The target is the phosphocarrier protein NPr from Pseudomonadota.

Target sequence: MTTAVLKIENIKGLHARASAKLVEVVERFDADATVRKDGETASGDSIMGLLMLAASIGTYIEVETRGPDAEPLLAAITALVADKFGEGD

Starting minibinder sequence: PTRAQLRAMLASIDRDIGDVQRDLEQMRRAGLGAPSNPITGYLMRILKLLQAAQREVERLLAQ

Predicted starting complex, target first:
Amino acid sequence: MTTAVLKIENIKGLHARASAKLVEVVERFDADATVRKDGETASGDSIMGLLMLAASIGTYIEVETRGPDAEPLLAAITALVADKFGEGD
Amino acid sequence: PTRAQLRAMLASIDRDIGDVQRDLEQMRRAGLGAPSNPITGYLMRILKLLQAAQREVERLLAQ
Repeated sequence: MTTAVLKIENIKGLHARASAKLVEVVERFDADATVRKDGETASGDSIMGLLMLAASIGTYIEVETRGPDAEPLLAAITALVADKFGEGD
Repeated sequence: PTRAQLRAMLASIDRDIGDVQRDLEQMRRAGLGAPSNPITGYLMRILKLLQAAQREVERLLAQ
């Protein structure tokens, strides 16, 4: 089990396109991700679930990964969030 | 999710689909529209994921 607490730093937060990018990252690995915010939980393969978290700029999400590729998946998600989901601001 | 939440999700999805489609058109105009181009391929994968989410939210709203 690998986990990280990540700060949302893009202006729009975890909106539809950011959620799709997260799902696309998860799909590249033999692993699963669970994303949590304020007691709510979403699967990293569900755009609707991720949108329901309503994670805005300045808030934190907890990401847990499991499976054979759990470590590289967590690293990739961490990099995506740190890159502000590719949304230069 | 409530119907208000579903409508908000759909609005977000529709706006972002439009943005990705605009980016794909820019790639096409620049001669970089082939799916084998890494940026174009990535944008197409993102678009497909957004369109799937759009269809699911639309189905839920139609109930």

All structures and binding outcomes described here were computed, not measured.

The first variant changed binder methionine 9 to serine and isoleucine 46 to tryptophan. Met9, on helix 1, lay against target Met48, Leu51 and Met52, and Ile46, on helix 2, against target Ala20, Lys21 and Glu24. The variant was a far poorer predicted binder than the start, and the model could not place it reliably. Lost hydrophobic packing at 9, crowding at 46, or both may have been responsible.

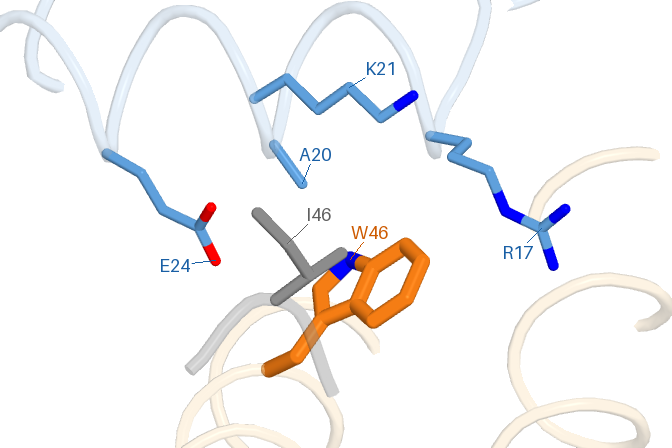
Isoleucine 46 to tryptophan, with the old side chain gray, the new one orange, and target Arg17, Ala20, Lys21 and Glu24 blue. Dashes in these pictures mark polar contacts in a single prediction; the description keeps to bonds found in a majority of the models.

Next, the starting design received proline 1 to glutamine, arginine 15 to aspartate and leucine 49 to histidine. The terminal Pro1 touched target Met52, Arg15 on helix 1 had no steady partner, and Leu49 on helix 2 covered target Ala20, Val23 and Glu24. The modelled interaction got much weaker. Neither Gln1 nor Asp15 held a contact, while His49 met target Val23 and Ile47 and hydrogen-bonded to Glu27. Binder Arg45 came near the like-charged target Arg28, and binder Leu60 left target Met48. The new hydrogen bond apparently could not offset these changes.

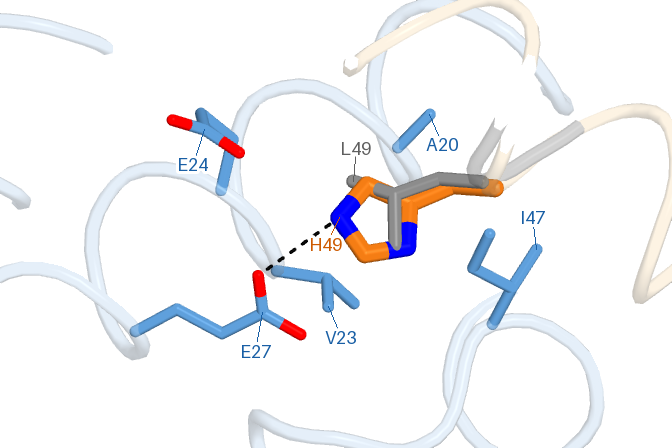
Leucine 49 to histidine, with target Ala20, Val23, Glu24, Glu27 and Ile47.

Another variant combined methionine 9 to leucine, serine 12 to threonine and valine 57 to alanine. Met9 and helix 2's Val57 both rested on target Met48, and Ser12 on helix 1 grazed target His15, Ala16 and Leu51. It came out far behind in the prediction. Leu9 and Ala57 kept the same partners, Thr12 brushed only target Ala16, and binder Leu60 lost target Met48. Shorter side chains may have loosened the packing around that methionine.

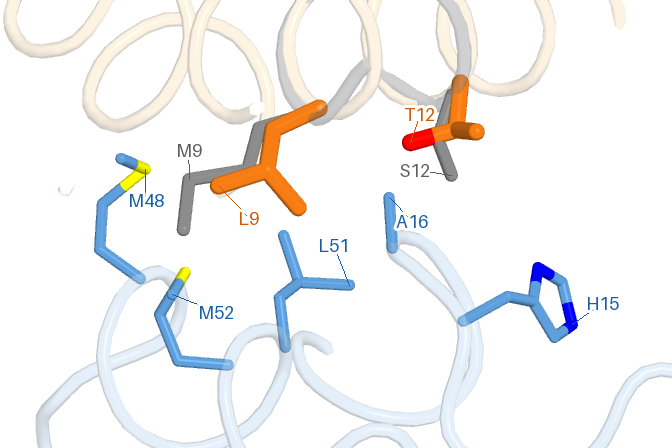
Methionine 9 to leucine and serine 12 to threonine, with target His15, Ala16, Met48, Leu51 and Met52.

Aspartate 16 to glutamate was paired with isoleucine 46 to leucine. From helix 1, Asp16 hydrogen-bonded to target His15 and the backbone of Ala16 and Arg17, while Ile46 sat on target Ala20, Lys21 and Glu24. This variant was expected to be a weaker binder. Glu16 traded those hydrogen bonds for a salt bridge to target Arg17, which binder Asp23 also reached. Leu46 lost target Glu24, and binder Ile13, Val20 and Leu49 lost some packing. Backbone NH groups at the start of a helix suit a carboxylate, and glutamate may have been too long to meet them.

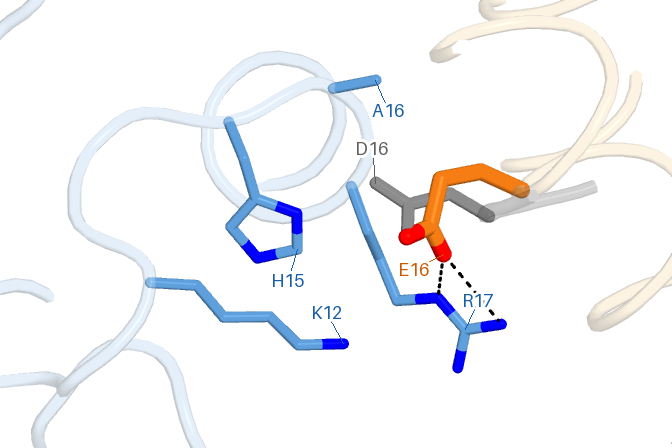
Aspartate 16 to glutamate, with target Lys12, His15, Ala16 and Arg17.

Arginine 15 to tryptophan, arginine 45 to lysine and leucine 49 to alanine came together. Arg15 was unengaged, Arg45 on helix 2 formed a salt bridge with target Glu24, and Leu49 lay over target Ala20, Val23 and Glu24. By the model, the variant was far less likely to bind. Lys45 kept the bridge, but Trp15 only skimmed target Lys12, and Ala49 target Ile47. Binder Asp16 paired with target Lys12, and Asp23 replaced Asp19 at target Arg17. Losing the leucine's packing was a plausible cause.

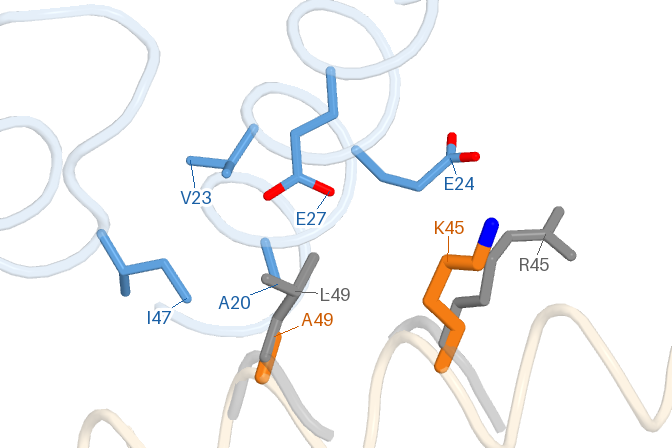
Leucine 49 to alanine and arginine 45 to lysine, with target Ala20, Val23, Glu24, Glu27 and Ile47.

Methionine 9 to leucine was then tried with serine 12 to glycine. Met9 reached target Met48, Leu51 and Met52, whereas Ser12 made only glancing contacts. The result was a much poorer predicted binder. Leu9 missed target Met48, Gly12 had no lasting contact, and binder Asp19 lost its bridge to target Arg17. Leucine's shorter reach and glycine's tendency to destabilize helices could both have contributed.

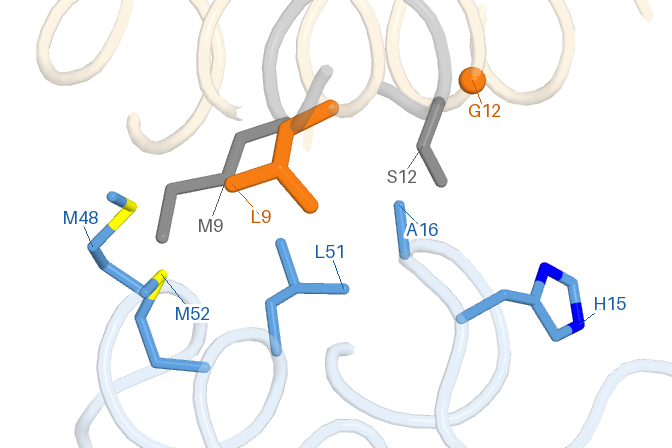
Methionine 9 to leucine and serine 12 to glycine, with target His15, Ala16, Met48, Leu51 and Met52.

On helix 1, the next mutations were serine 12 to aspartate, aspartate 16 to glutamine and valine 20 to arginine. Ser12 lay lightly against target His15, Ala16 and Leu51, Asp16 made its hydrogen bonds nearby, and Val20 leaned on target Arg17. The variant fell far behind in the prediction, with no dependable binding arrangement. Removing the charge at 16 or putting an arginine beside target Arg17 might explain this, though neither was tested alone.

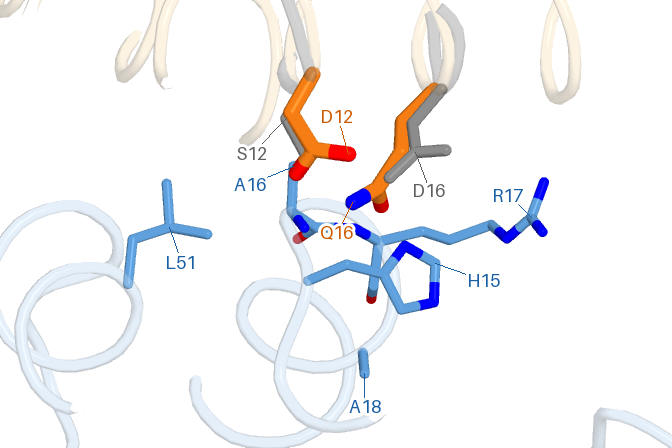
Aspartate 16 to glutamine and serine 12 to aspartate, laid onto the earlier design's pose, with target His15, Ala16, Arg17, Ala18 and Leu51.

Aspartate 16 to arginine came with leucine 50 to phenylalanine. Asp16 engaged target His15, Ala16 and Arg17, and Leu50 on helix 2 rested on target Ala16 and Ala20. The modelled interaction became far weaker, and no convincing complex emerged. Arginine would probably repel target Arg17, and phenylalanine may not have fitted where small alanines let the helices approach closely.

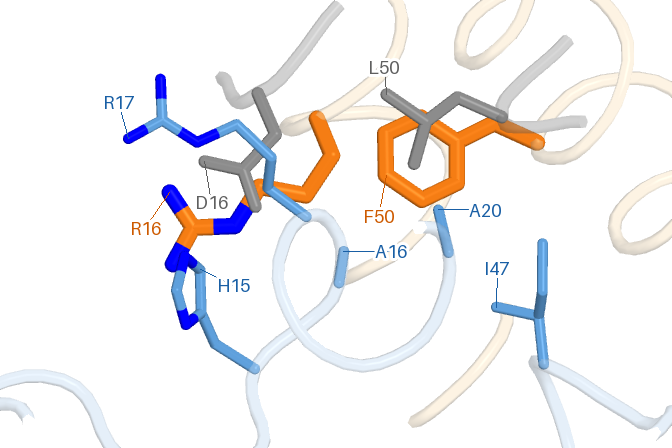
Aspartate 16 to arginine and leucine 50 to phenylalanine, with target His15, Ala16, Arg17, Ala20 and Ile47.

A further variant carried glutamine 5 to methionine, aspartate 16 to valine and valine 57 to proline. Gln5 on helix 1 touched target Met52, Asp16 held the target backbone, and Val57 touched target Met48. It was much less likely to bind, by the model, and its placement was uncertain. Valine's side chain cannot hydrogen-bond and proline disrupts helices, so either could have done the damage.

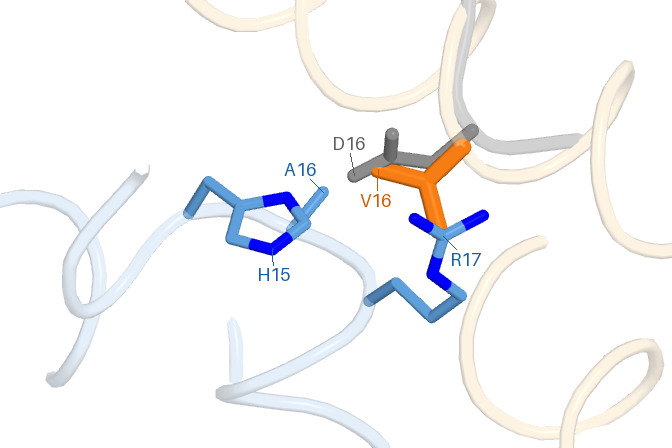
Aspartate 16 to valine, laid onto the earlier design's pose, with target His15, Ala16 and Arg17.

Helix 2 then received tyrosine 42 to tryptophan and arginine 45 to lysine. Tyr42 lay along target Lys21 and Glu24, and Arg45 paired with that glutamate. This variant was expected to be a far weaker binder. Trp42 kept the same neighbours, and Lys45 touched target Glu24 without a salt bridge. Lysine had made that bridge earlier, so the larger ring may have disturbed the local geometry.

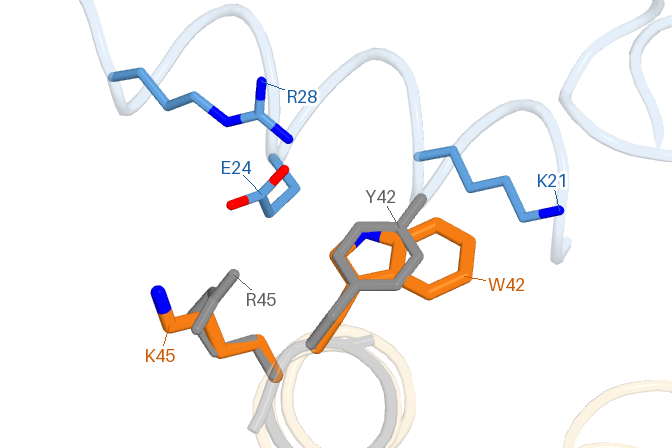
Tyrosine 42 to tryptophan and arginine 45 to lysine, with target Lys21, Glu24 and Arg28.

Arginine 15 to glutamate and aspartate 23 to glutamate altered two helix 1 residues that had no steady target contact. The variant came out ahead of the start in the prediction and became the best design so far, so both mutations were carried forward. Glu15 formed a salt bridge with target Lys12, as did binder Asp16, and Glu23 took over target Arg17 from binder Asp19. Long acidic side chains probably complemented this basic patch well.

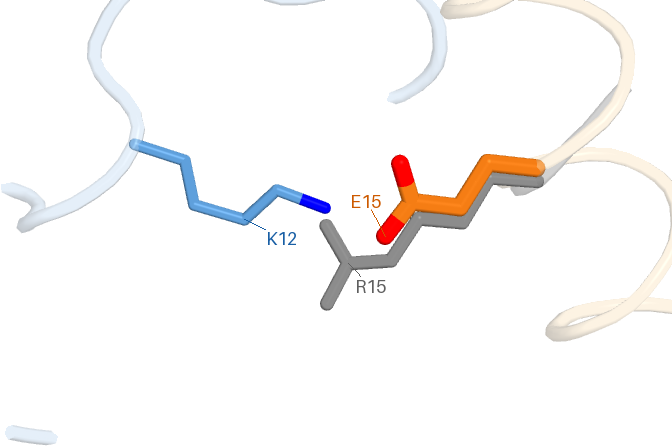
Arginine 15 to glutamate, with target Lys12.

That design received glutamate 15 to arginine, aspartate 19 to glutamine and leucine 60 to phenylalanine. Glu15 paired with target Lys12, Asp19 on helix 1 grazed target Lys12 and Arg17, and Leu60 on helix 2 touched target Met48. The modelled interaction was about unchanged, and the mutations were not kept. Both bridges to target Lys12 vanished, Gln19 brushed target Arg17, and Phe60 stayed on target Met48. Those bridges may have mattered little, unless the other mutations compensated.

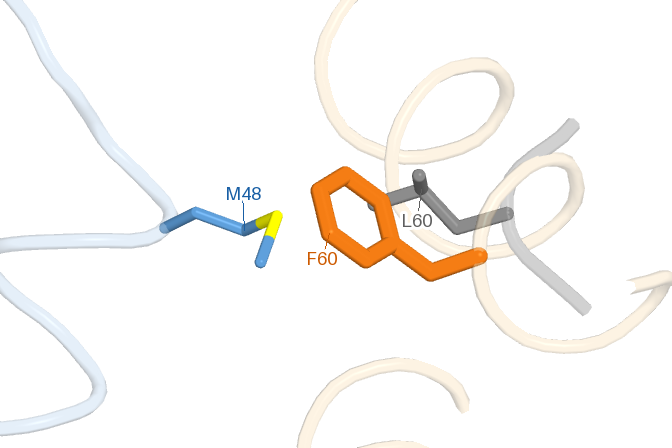
Leucine 60 to phenylalanine, with target Met48.

Methionine 27 to arginine was combined with alanine 53 to aspartate. Met27 on helix 1 had no regular partner, while Ala53 on helix 2 sat against target Ile47. This was a far poorer predicted binder than the best design so far. Arg27 found no partner, Asp53 remained against the isoleucine, and binder Glu56 lost target Met48. Pressing a charge onto a hydrophobic surface was the likelier cost.

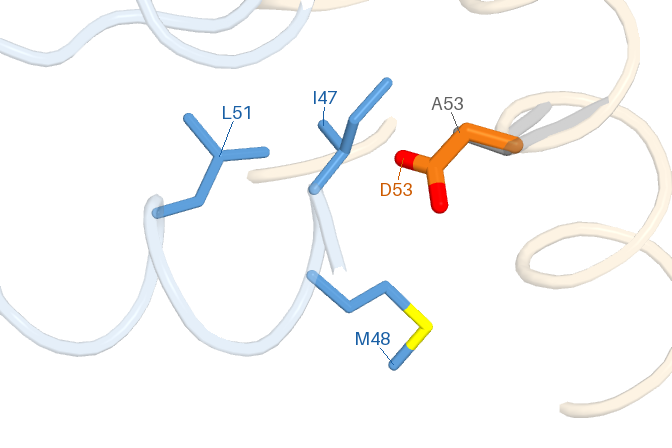
Alanine 53 to aspartate, with target Ile47, Met48 and Leu51.

Arginine 45 to asparagine and leucine 49 to histidine followed. Arg45 bridged to target Glu24, and Leu49 covered target Ala20, Val23 and Glu24. The variant landed far behind in the prediction. Both new residues hydrogen-bonded to target Glu27, but the salt bridge was gone and His49 packed only against target Val23. Surface hydrogen bonds compete with water and were probably a poor exchange.

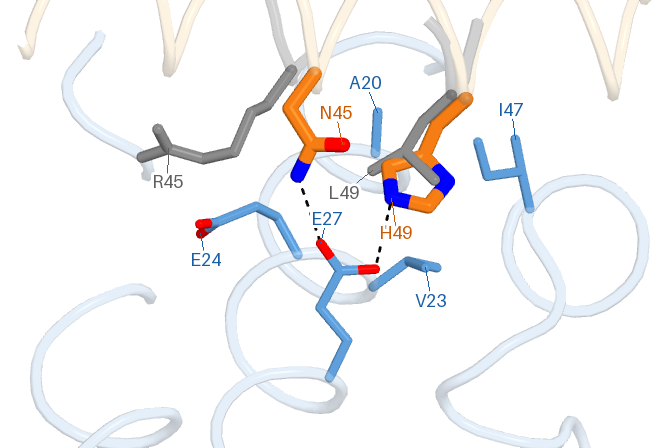
Leucine 49 to histidine and arginine 45 to asparagine, with target Ala20, Val23, Glu24, Glu27 and Ile47.

Glutamine 5 to tryptophan was tried with tyrosine 42 to histidine. Gln5 contacted target Met52, and Tyr42 target Lys21 and Glu24. By the model, binding became far less likely. Trp5 stayed on target Met52, and His42 swapped packing for a hydrogen bond to target Glu24. Binder Arg45 gained packing on target Glu24 and a bridge to Glu27, but binder Met9 lost target Met48 and Met52, and Ile13 lost target Leu51. The bulky tryptophan may have displaced helix 1, adding to the loss at 42.

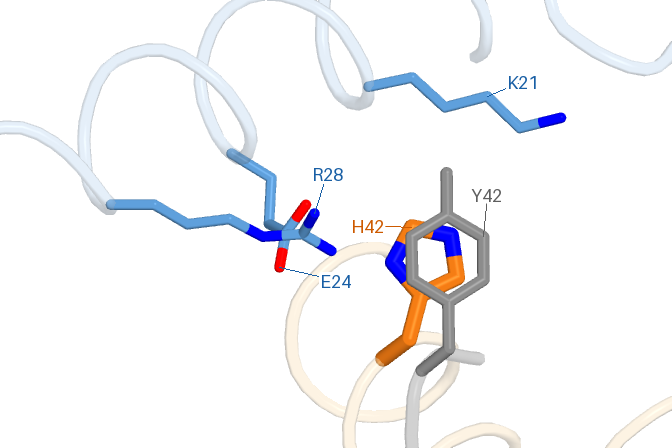
Tyrosine 42 to histidine, with target Lys21, Glu24 and Arg28.

Another variant joined glutamate 23 to aspartate, isoleucine 46 to tyrosine and valine 57 to isoleucine. Glu23 paired with target Arg17, Ile46 fitted against target Ala20, Lys21 and Glu24, and Val57 met target Met48. It was expected to be a much weaker binder, and the model settled on no trustworthy complex. As with tryptophan earlier, a large ring at 46 may have lacked room, although neither was tested alone.

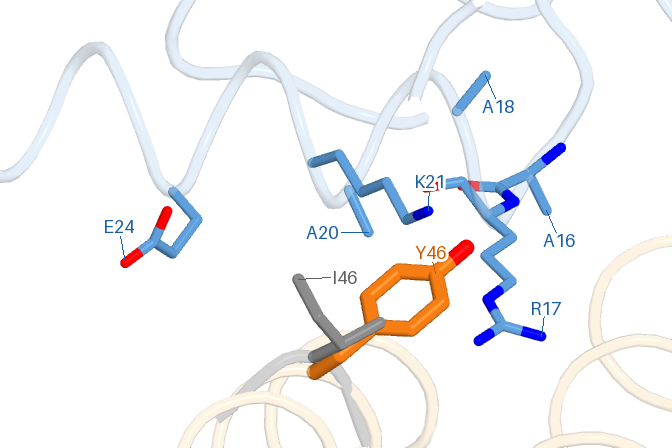
Isoleucine 46 to tyrosine, laid onto the earlier design's pose, with target Ala16, Arg17, Ala18, Ala20, Lys21 and Glu24.

Serine 12 to aspartate, methionine 27 to arginine and leucine 43 to asparagine came together. In the best design so far, Ser12 hydrogen-bonded to the backbone of target Ala16, Met27 was unengaged, and Leu43 on helix 2 skimmed target Arg17. The modelled interaction got stronger, and all three mutations were kept. Asp12 retained the backbone bond and packed against target His15, Asn43 hydrogen-bonded to target Arg17, and Arg27 made no steady contact. Better polar matching probably helped, though the credit could not be divided. Asp12 and Arg27 had each appeared in a losing variant, suggesting that their companions had caused those losses.

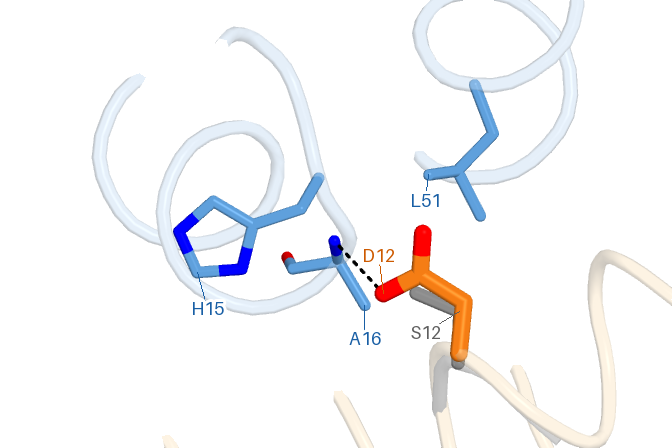
Serine 12 to aspartate, with target His15, Ala16 and Leu51.

This variant was the best overall and a far better predicted binder than the start, with a confidently modelled interface. Its new residues were Asp12, Glu15, Glu23, Arg27 and Asn43.

Final sequence: PTRAQLRAMLADIDEDIGDVQRELEQRRRAGLGAPSNPITGYNMRILKLLQAAQREVERLLAQ

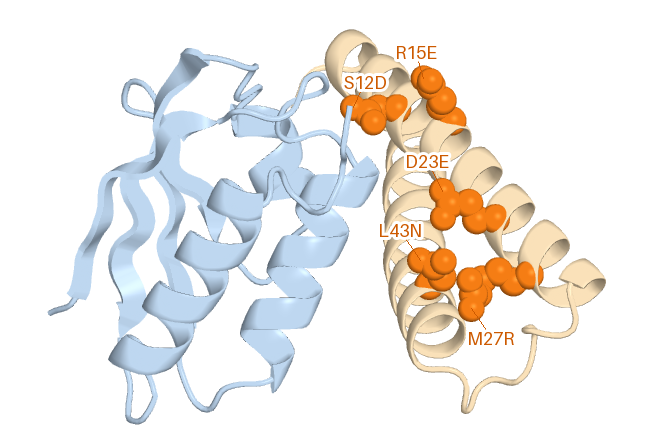
The final complex, with the target pale blue, the binder pale orange and the side chains that differ from the start as orange spheres.

The predictions favored an acidic face on binder helix 1 opposite target Lys12, His15, Ala16 and Arg17. Short aspartates at binder positions 12 and 16 met the target backbone, while Glu23 and Asn43 engaged target Arg17. Glu15 paired with target Lys12, though that bridge seemed less essential. Elsewhere they favored closely fitted hydrophobic side chains: binder Met9, Ile13, Ala53, Val57 and Leu60 against target Ile47, Met48, Leu51 and Met52, and binder Ile46, Leu49 and Leu50 around target Ala20. Binder Tyr42 and Arg45 supplied packing and a salt bridge at target Glu24.

Because mutations always came in groups, what to avoid remained an inference. The predictions disfavored variants that replaced binder Asp16, Tyr42 or Arg45, shortened Met9, put large rings at 5, 46 or 50, placed small or polar residues at 49, charged position 53, or introduced glycine or proline into the helices.